# A minibinder against Escherichia coli protoporphyrinogen IX dehydrogenase

One tyrosine on a loop of the target meets the binder in two ways: it packs against the binder's first helix, and its backbone hydrogen-bonds to the binder's C-terminal tail. It belongs to protoporphyrinogen IX dehydrogenase [quinone] from Escherichia coli O157:H7, here paired with a 66-residue minibinder. All structures are computer models, and all effects on binding are predicted from them rather than measured.

Target sequence: MKTLILFSTRDGQTREIASYLASELKELGIQADVANVHRIEEPQWENYDRVVIGASIRYGHYHSAFQEFVKKHATRLNSMPSAFYSVNLVARKPEKRTPQTNSYARKFLMNSQWRPDRCAVIAGALRYPRYRWYDRFMIKLIMKMSGGETDTRKEVVYTDWEQVANFAREIAHLTDKPTLK

Starting binder sequence: MTRAEFIAKNIKKSFEELIALVDDPESGLSDSDVSELFTRFARIMDDARKNGILTEDDFDDFDSSD

In silico complex, binder last:
């Protein structure tokens, strides 16, 4: 029984969440493969009984390669147990940390052909030293205007790892739930 | 929509167009060109904030994570 975890990342936090999920699943007796969704066109779907996809935001948008992957594979994703996690800085605010209260996750779910069985909204990280210089400049400006962290020597991790661990337990139980309707 | 909401929507649209231009390798922009464009846009955003056209919550639409 094997899980596929795909991530879409710009600066690494969404990958770190994927690795944490894989480690949590392993402790629950579930093997997981972690892969970058930007580098995979056709997974060997037959090897997996559930799929998790995580994606981050840059300048208000998910990466186009992630959007294309979901669009291409929506039928397959809908035919198997699946979960989505959206990574963004708005989710550092606890009131914005659900699919219903976070506009990015809500809009993605409303506009996507993919219907994941579970969705989490997870706060990401500021990784100023890893940014290209113009991303560092513009992200600093955005954070200044929203009252966030502006020290460009810092990395700040907002991720609630207990939330990630709980999400891993939800993923582990995706194949346990029968259709009740 | 209000006049302030209309202006805010256009600022967001202009930001998206600017990012697309900077990310397009065929644009031919130098680092100096990008620096000037971003500096000018930063002034527009700051003026909009000071005048109440953009609020702190409006900047959630420019989110950059990970």
């Amino acid at each position: 029984m094997k899980t596929l975890i795909l991530f879409s990342t710009r600066d690494g936090q969404t990958r770190e969440i994927a690795s944490y999920l894989a480690s949590e699943l392993k402790e629950l007796g579930i093997q997981a493969d972690v892969a970058n969704v930007h580098r995979i066109e056709e997974p060997q779907w037959e090897n997996y009984d559930r799929v998790v996809i995580g994606a981050s935001i840059r300048y208000g948008h998910y990466h186009s390669a992630f959007q294309e992957f979901v669009k291409k594979h929506a039928t397959r994703l809908n035919s198997m147990p699946s979960a989505f996690y959206s990574v963004n800085l708005v989710a550092r605010k606890p009131e914005k940390r659900t699919p219903q209260t976070n506009s990015y996750a809500r809009k993605f779910l409303m506009n996507s052909q993919w219907r994941p069985d579970r969705c989490a909204v997870i706060a990401g990280a500021l990784r100023y030293p890893r940014y290209r210089w113009y991303d560092r400049f513009m992200i600093k400006l955005i954070m200044k205007m929203s009252g966030g962290e502006t020290d460009t020597r810092k990395e700040v991790v907002y991720t609630d790892w207990e939330q990630v661990a709980n999400f891993a337990r939800e993923i582990a139980h995706l194949t346990d739930k029968p259709t009740l309707k | 929509m209000t006049r302030a909401e209309f202006i805010a929507k256009n600022i967001k649209k202009s930001f998206e167009e600017l990012i697309a231009l900077v990310d397009d390798p065929e644009s031919g922009l130098s680092d100096s060109d990008v620096s000037e464009l971003f500096t000018r846009f930063a002034r527009i955003m700051d003026d909009a904030r000071k005048n109440g056209i953009l609020t702190e919550d409006d900047f959630d639409d420019f989110d950059s994570s990970d």

That tyrosine is Y59. Nearby, the target presents a largely hydrophobic helical face, from W133 to M145, which the binder's helices cover. The binder's tail, D63 to D66, reaches in among the target's loops. Each mutant is compared with the reference, the best design so far, which at first is the starting binder.

## The helical face and the tail's aspartates

It seems that F38D, placed in the reference, is of little consequence for predicted binding. In binder helix 2, F38 lies against target Y134, F137 and M138, whereas the aspartate touches only L141. Trading an aromatic ring for a charge on such a surface is usually costly. Here the neighbours may compensate, as binder F15 shifts from Y59 to L141 and I142, and binder L18 reaches M138. The reference keeps F38.

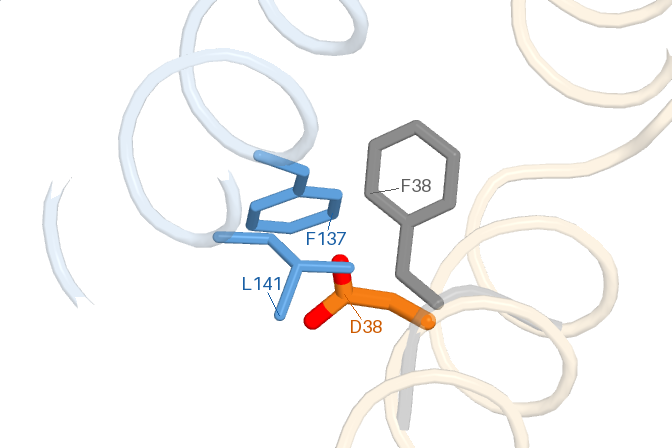
F38D near target F137 and L141, with the old binder laid onto the new pose, the old side chain gray, the new one orange and target residues blue. Here and below, any dashes link polar atoms that lie close in one sampled model; a bond that most other predictions lack is treated as absent in the text.

According to the prediction, the D63L mutant binds worse than the reference. This tail aspartate hydrogen-bonds to the backbone of target L89 and V90, while its own backbone bonds to Y59, G60 and Y104. Leucine makes hydrophobic contact with L89, I142 and M143 but retains none of those bonds, which probably accounts for the decline. D63 stays.

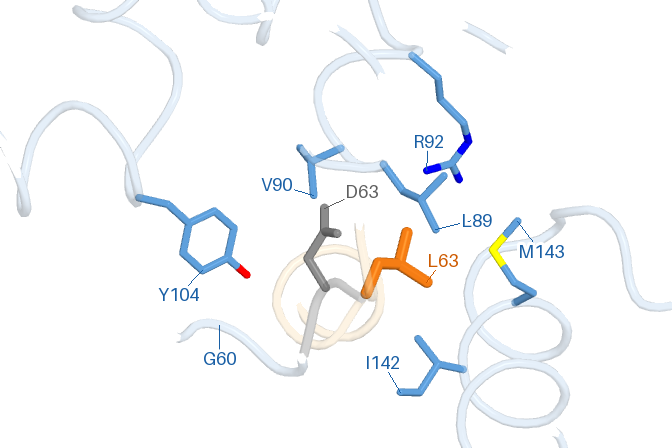
D63L among target G60, L89, V90, Y104, I142 and M143.

For D66N, the computed consequence is that binding holds. The binder's terminal aspartate hydrogen-bonds to target T9 and T14 and to the backbone of R10, D11, Q13 and T14. Asparagine stays at the same loop, using its backbone to bond with T9, G12, Q13 and T14. A charged side chain therefore appears dispensable here, though with no gain the change is not adopted.

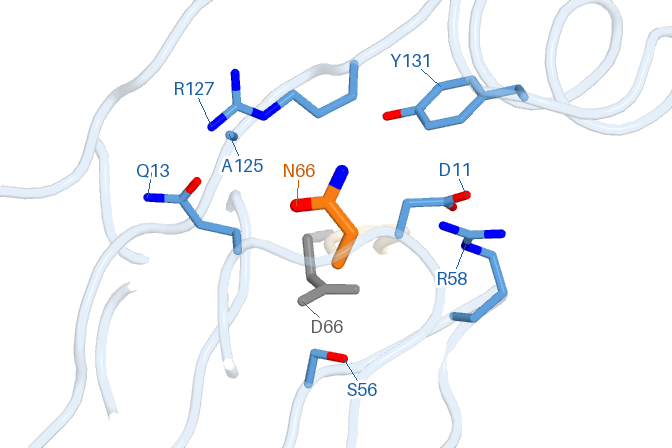
D66N with target D11, Q13, S56, R58 and A125.

## Around the tyrosine loop

The prediction for I19S against this target is slightly favorable. In binder helix 1, isoleucine rests on target Y59. Serine preserves that contact and also reaches H61, forming a hydrogen bond, while binder D23 gains a salt bridge to target R10. A small hydroxyl group may suit this partly polar edge better than a branched hydrocarbon. I19S joins the reference.

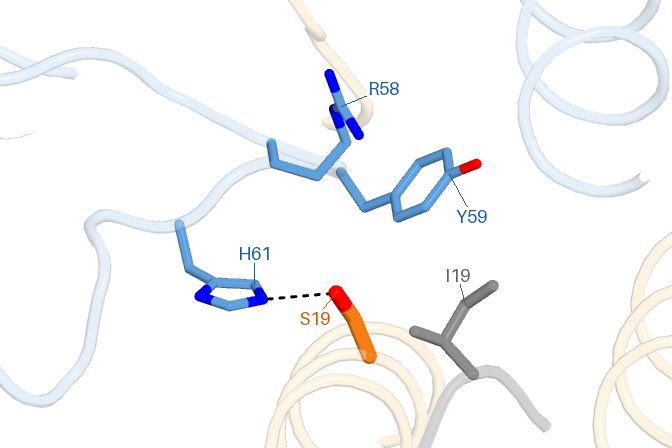
I19S beside target R58, Y59 and H61.

Swapped into the reference, S64Y is predicted to impair binding severely. The tail serine fits against target R58 and I139 and hydrogen-bonds to the backbone of Y59. Tyrosine touches more of the target, including D11, Y131 and D135, but loses that bond, and binder A42 and R49 part from target F137 and M145. The ring probably finds room only by disturbing the fit of helix 2. Serine is retained.

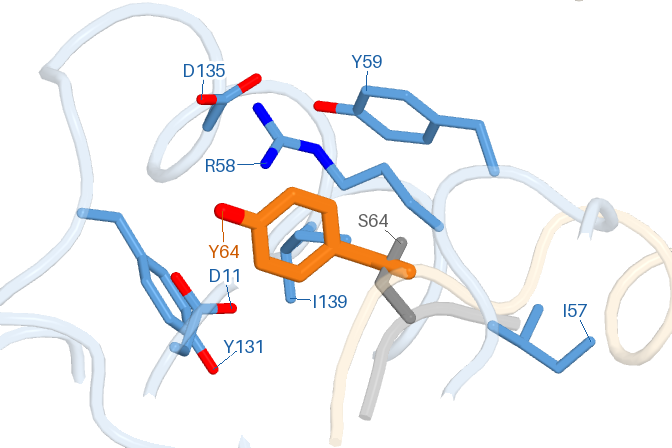
S64Y among target D11, R58, Y59, Y131, D135 and I139.

## The rim of the helical face and the tail's pockets

Modelled affinity after V34I stands about level with that of the reference. Both side chains, in binder helix 2, lean on target Y134, and the added carbon finds no new partner. V34 remains.

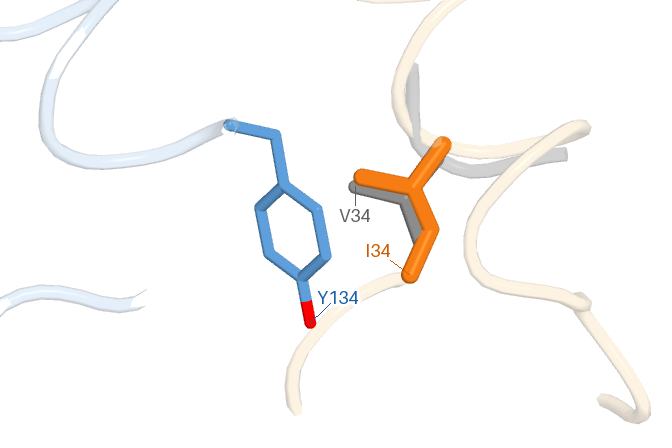
V34I next to target Y134.

D66Y seems, in the model, to be highly unfavorable to binding. Aspartate sits in a web of hydrogen bonds from target T9 to T14. The tyrosine mutant cannot be placed reliably, so there are no new contacts to interpret. Since neutral asparagine is tolerated, bulk is a likelier cause than lost charge. The change is set aside.

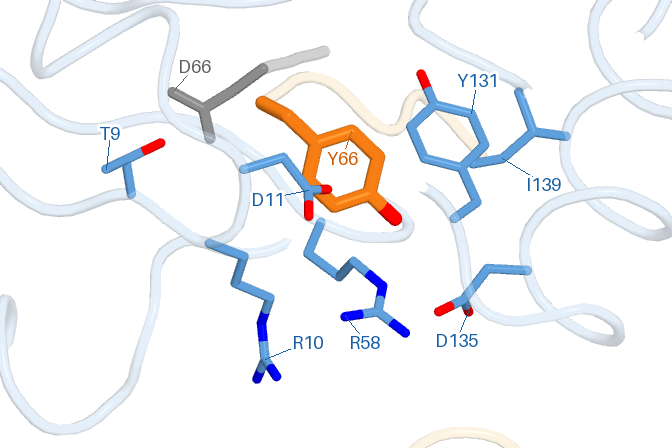
D66Y with target T9, R10, D11, R58 and Y131.

By the prediction, D63L, now made in the reference that carries S19, binds far worse than that reference. Leucine again exchanges the aspartate's hydrogen bonds for contact with target L89, I142 and M143. Binder A42, E56 and D60 also lose touch with target F137, S146 and V90, respectively. In both backgrounds, hydrophobic contact appears a poor substitute for polar anchoring, and D63 is kept.

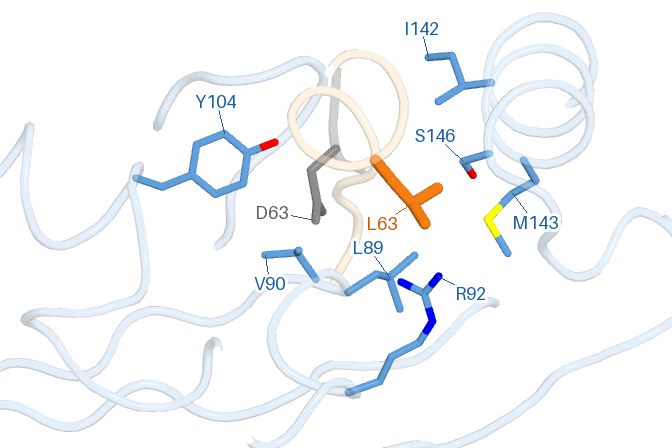
D63L in the S19 background, with target L89, V90, Y104, I142, M143 and S146.

## The binder's third and first helices

With D57E, computed binding improves slightly. Neither acid makes a lasting contact with the target from this position in binder helix 3. In the tail, S65 gains hydrogen bonds to the backbone of target I57 and V87, while D66 loses its bond to G12. The contacts offer no direct explanation for the gain. E57 is carried forward.

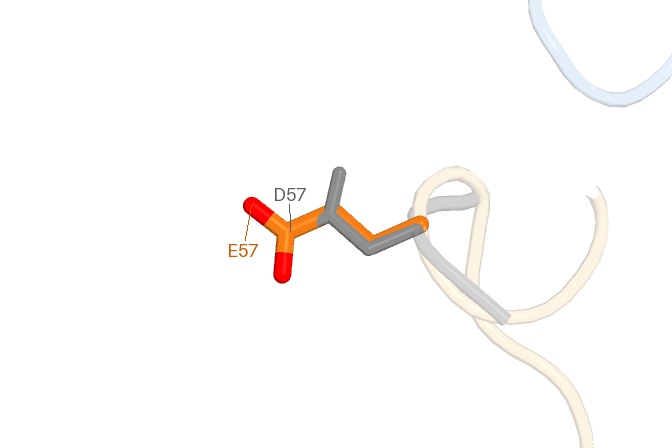
D57E, with no target residue close enough to be drawn.

For E16Y and this target, the predicted verdict is favorable. Both glutamate and tyrosine, in binder helix 1, lie against target H61, but an aromatic ring plausibly offers the histidine a broader surface. Farther away, binder M45 gains contact with target L141, and binder F59 with I142, which may also contribute. This mutant becomes the reference.

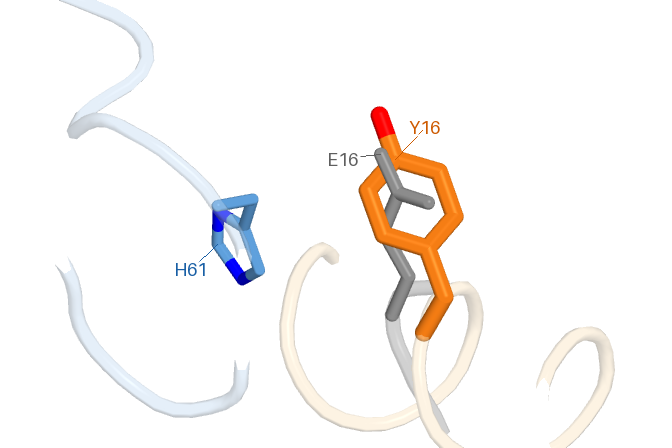
E16Y beside target H61.

## Along the tail and the adjoining hydrophobic face

Introduced into the reference, S65G gives a slight boost to predicted binding. Glycine preserves the tail's backbone hydrogen bond with target I57 but gives up the serine's contacts with N88 and L89. Lost contacts do not explain an improvement, although glycine's conformational freedom may let the tail settle with less strain. G65 is adopted.

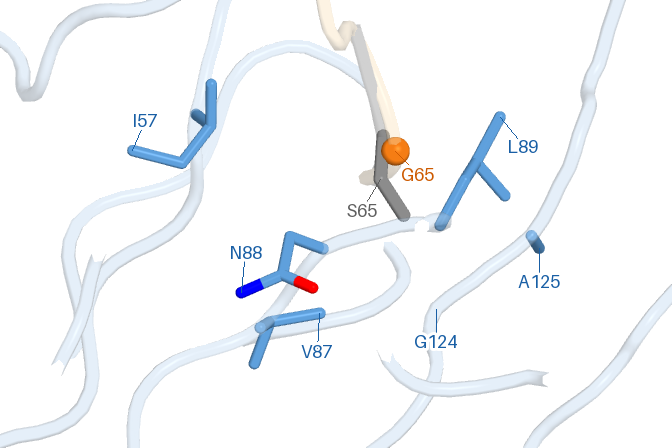
S65G among target I57, V87, N88, L89, G124 and A125.

Expected affinity after F62L falls below that of the reference. At the end of binder helix 3, either residue touches target I142. With leucine, however, binder M45 and D46 lose contact with target L141 and M145, even as some contacts form elsewhere. The larger, flat ring may help seat the helices on this face. F62 stays.

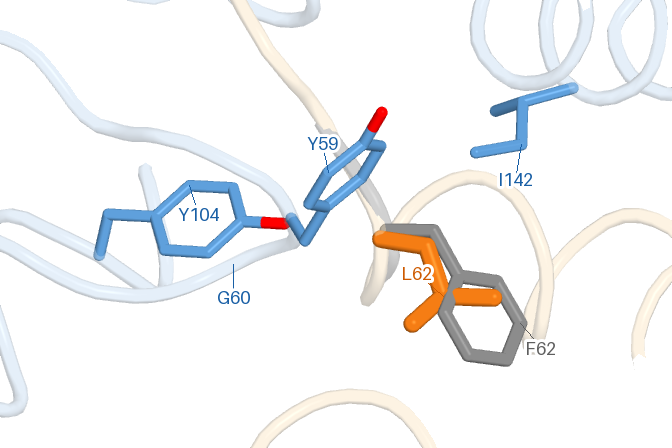
F62L with target Y59, G60, Y104 and I142.

M45W, placed in the reference, appears unfavorable to modelled binding. Methionine in binder helix 2 nestles against target M138 and L141, and tryptophan extends this to I142. Meanwhile binder F59 loses I142, D46 loses M145, and R49 loses its hydrogen bond to the M145 backbone. The rigid indole probably crowds neighbours that flexible methionine accommodates. The reference keeps M45.

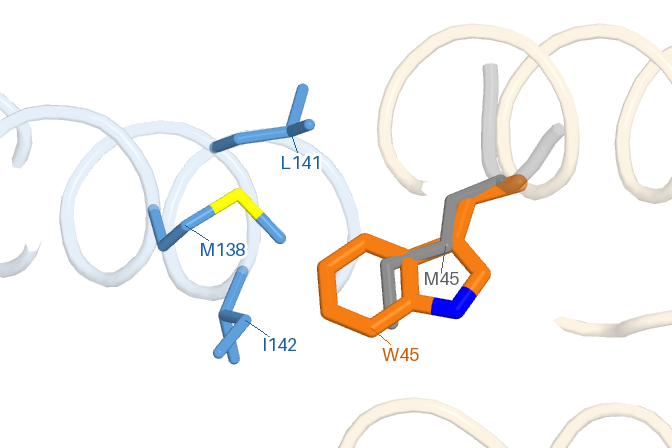
M45W against target M138, L141 and I142.

According to the prediction, the D66E mutant binds much as the reference does. Glutamate maintains the hydrogen bonds to target T9 and to the backbone from R10 to T14, and adds bonds to S56 and A125. The loop seems to accept the longer acid, though any benefit may be offset as binder M45 and F59 lose contact with target L141 and I142. D66 remains.

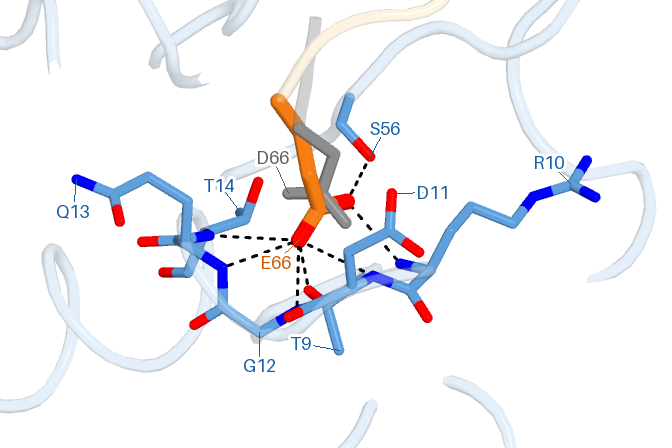
D66E at target T9 through T14, with S56.

## The whole interface

The best design overall combines E16Y, I19S, D57E and S65G, and is predicted to bind far better than the starting binder.

Final binder sequence: MTRAEFIAKNIKKSFYELSALVDDPESGLSDSDVSELFTRFARIMDDARKNGILTEEDFDDFDSGD

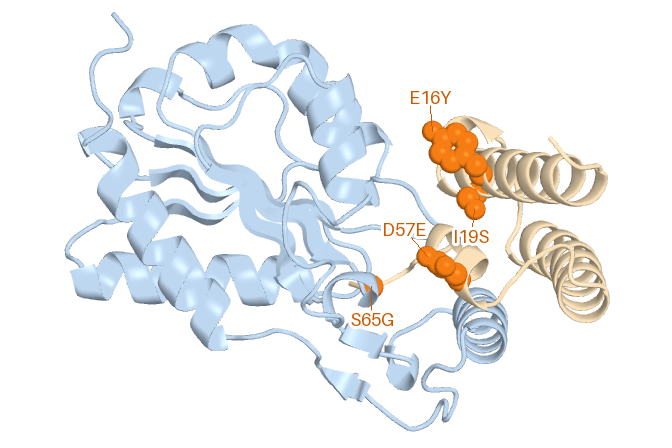
The final complex, with the target pale blue, the binder pale orange and the side chains that differ from the start as orange spheres.

The predictions favor a binder with a compact, hydrogen-bonding tail. Aspartate at 63 engages the target backbone at L89 and V90, serine at 64 bonds to that of Y59, and glycine has a slight edge at 65. At 66, aspartate, asparagine and glutamate all suit the target's T9 to T14 segment.

On the target's hydrophobic face, the models favor methionine at binder position 45 and phenylalanine at 62, while positions 34 and 38 tolerate the changes tried. Near target Y59 and H61, they prefer tyrosine at binder position 16 and, slightly, serine at 19. Glutamate at 57 brings a small benefit without steady contact.

The changes to avoid, on these predictions, are leucine at 62 or 63, tyrosine at 64 or 66, and tryptophan at 45. Reaching more of this target appears to help little when it costs the tail its hydrogen bonds or unseats the neighbouring helices.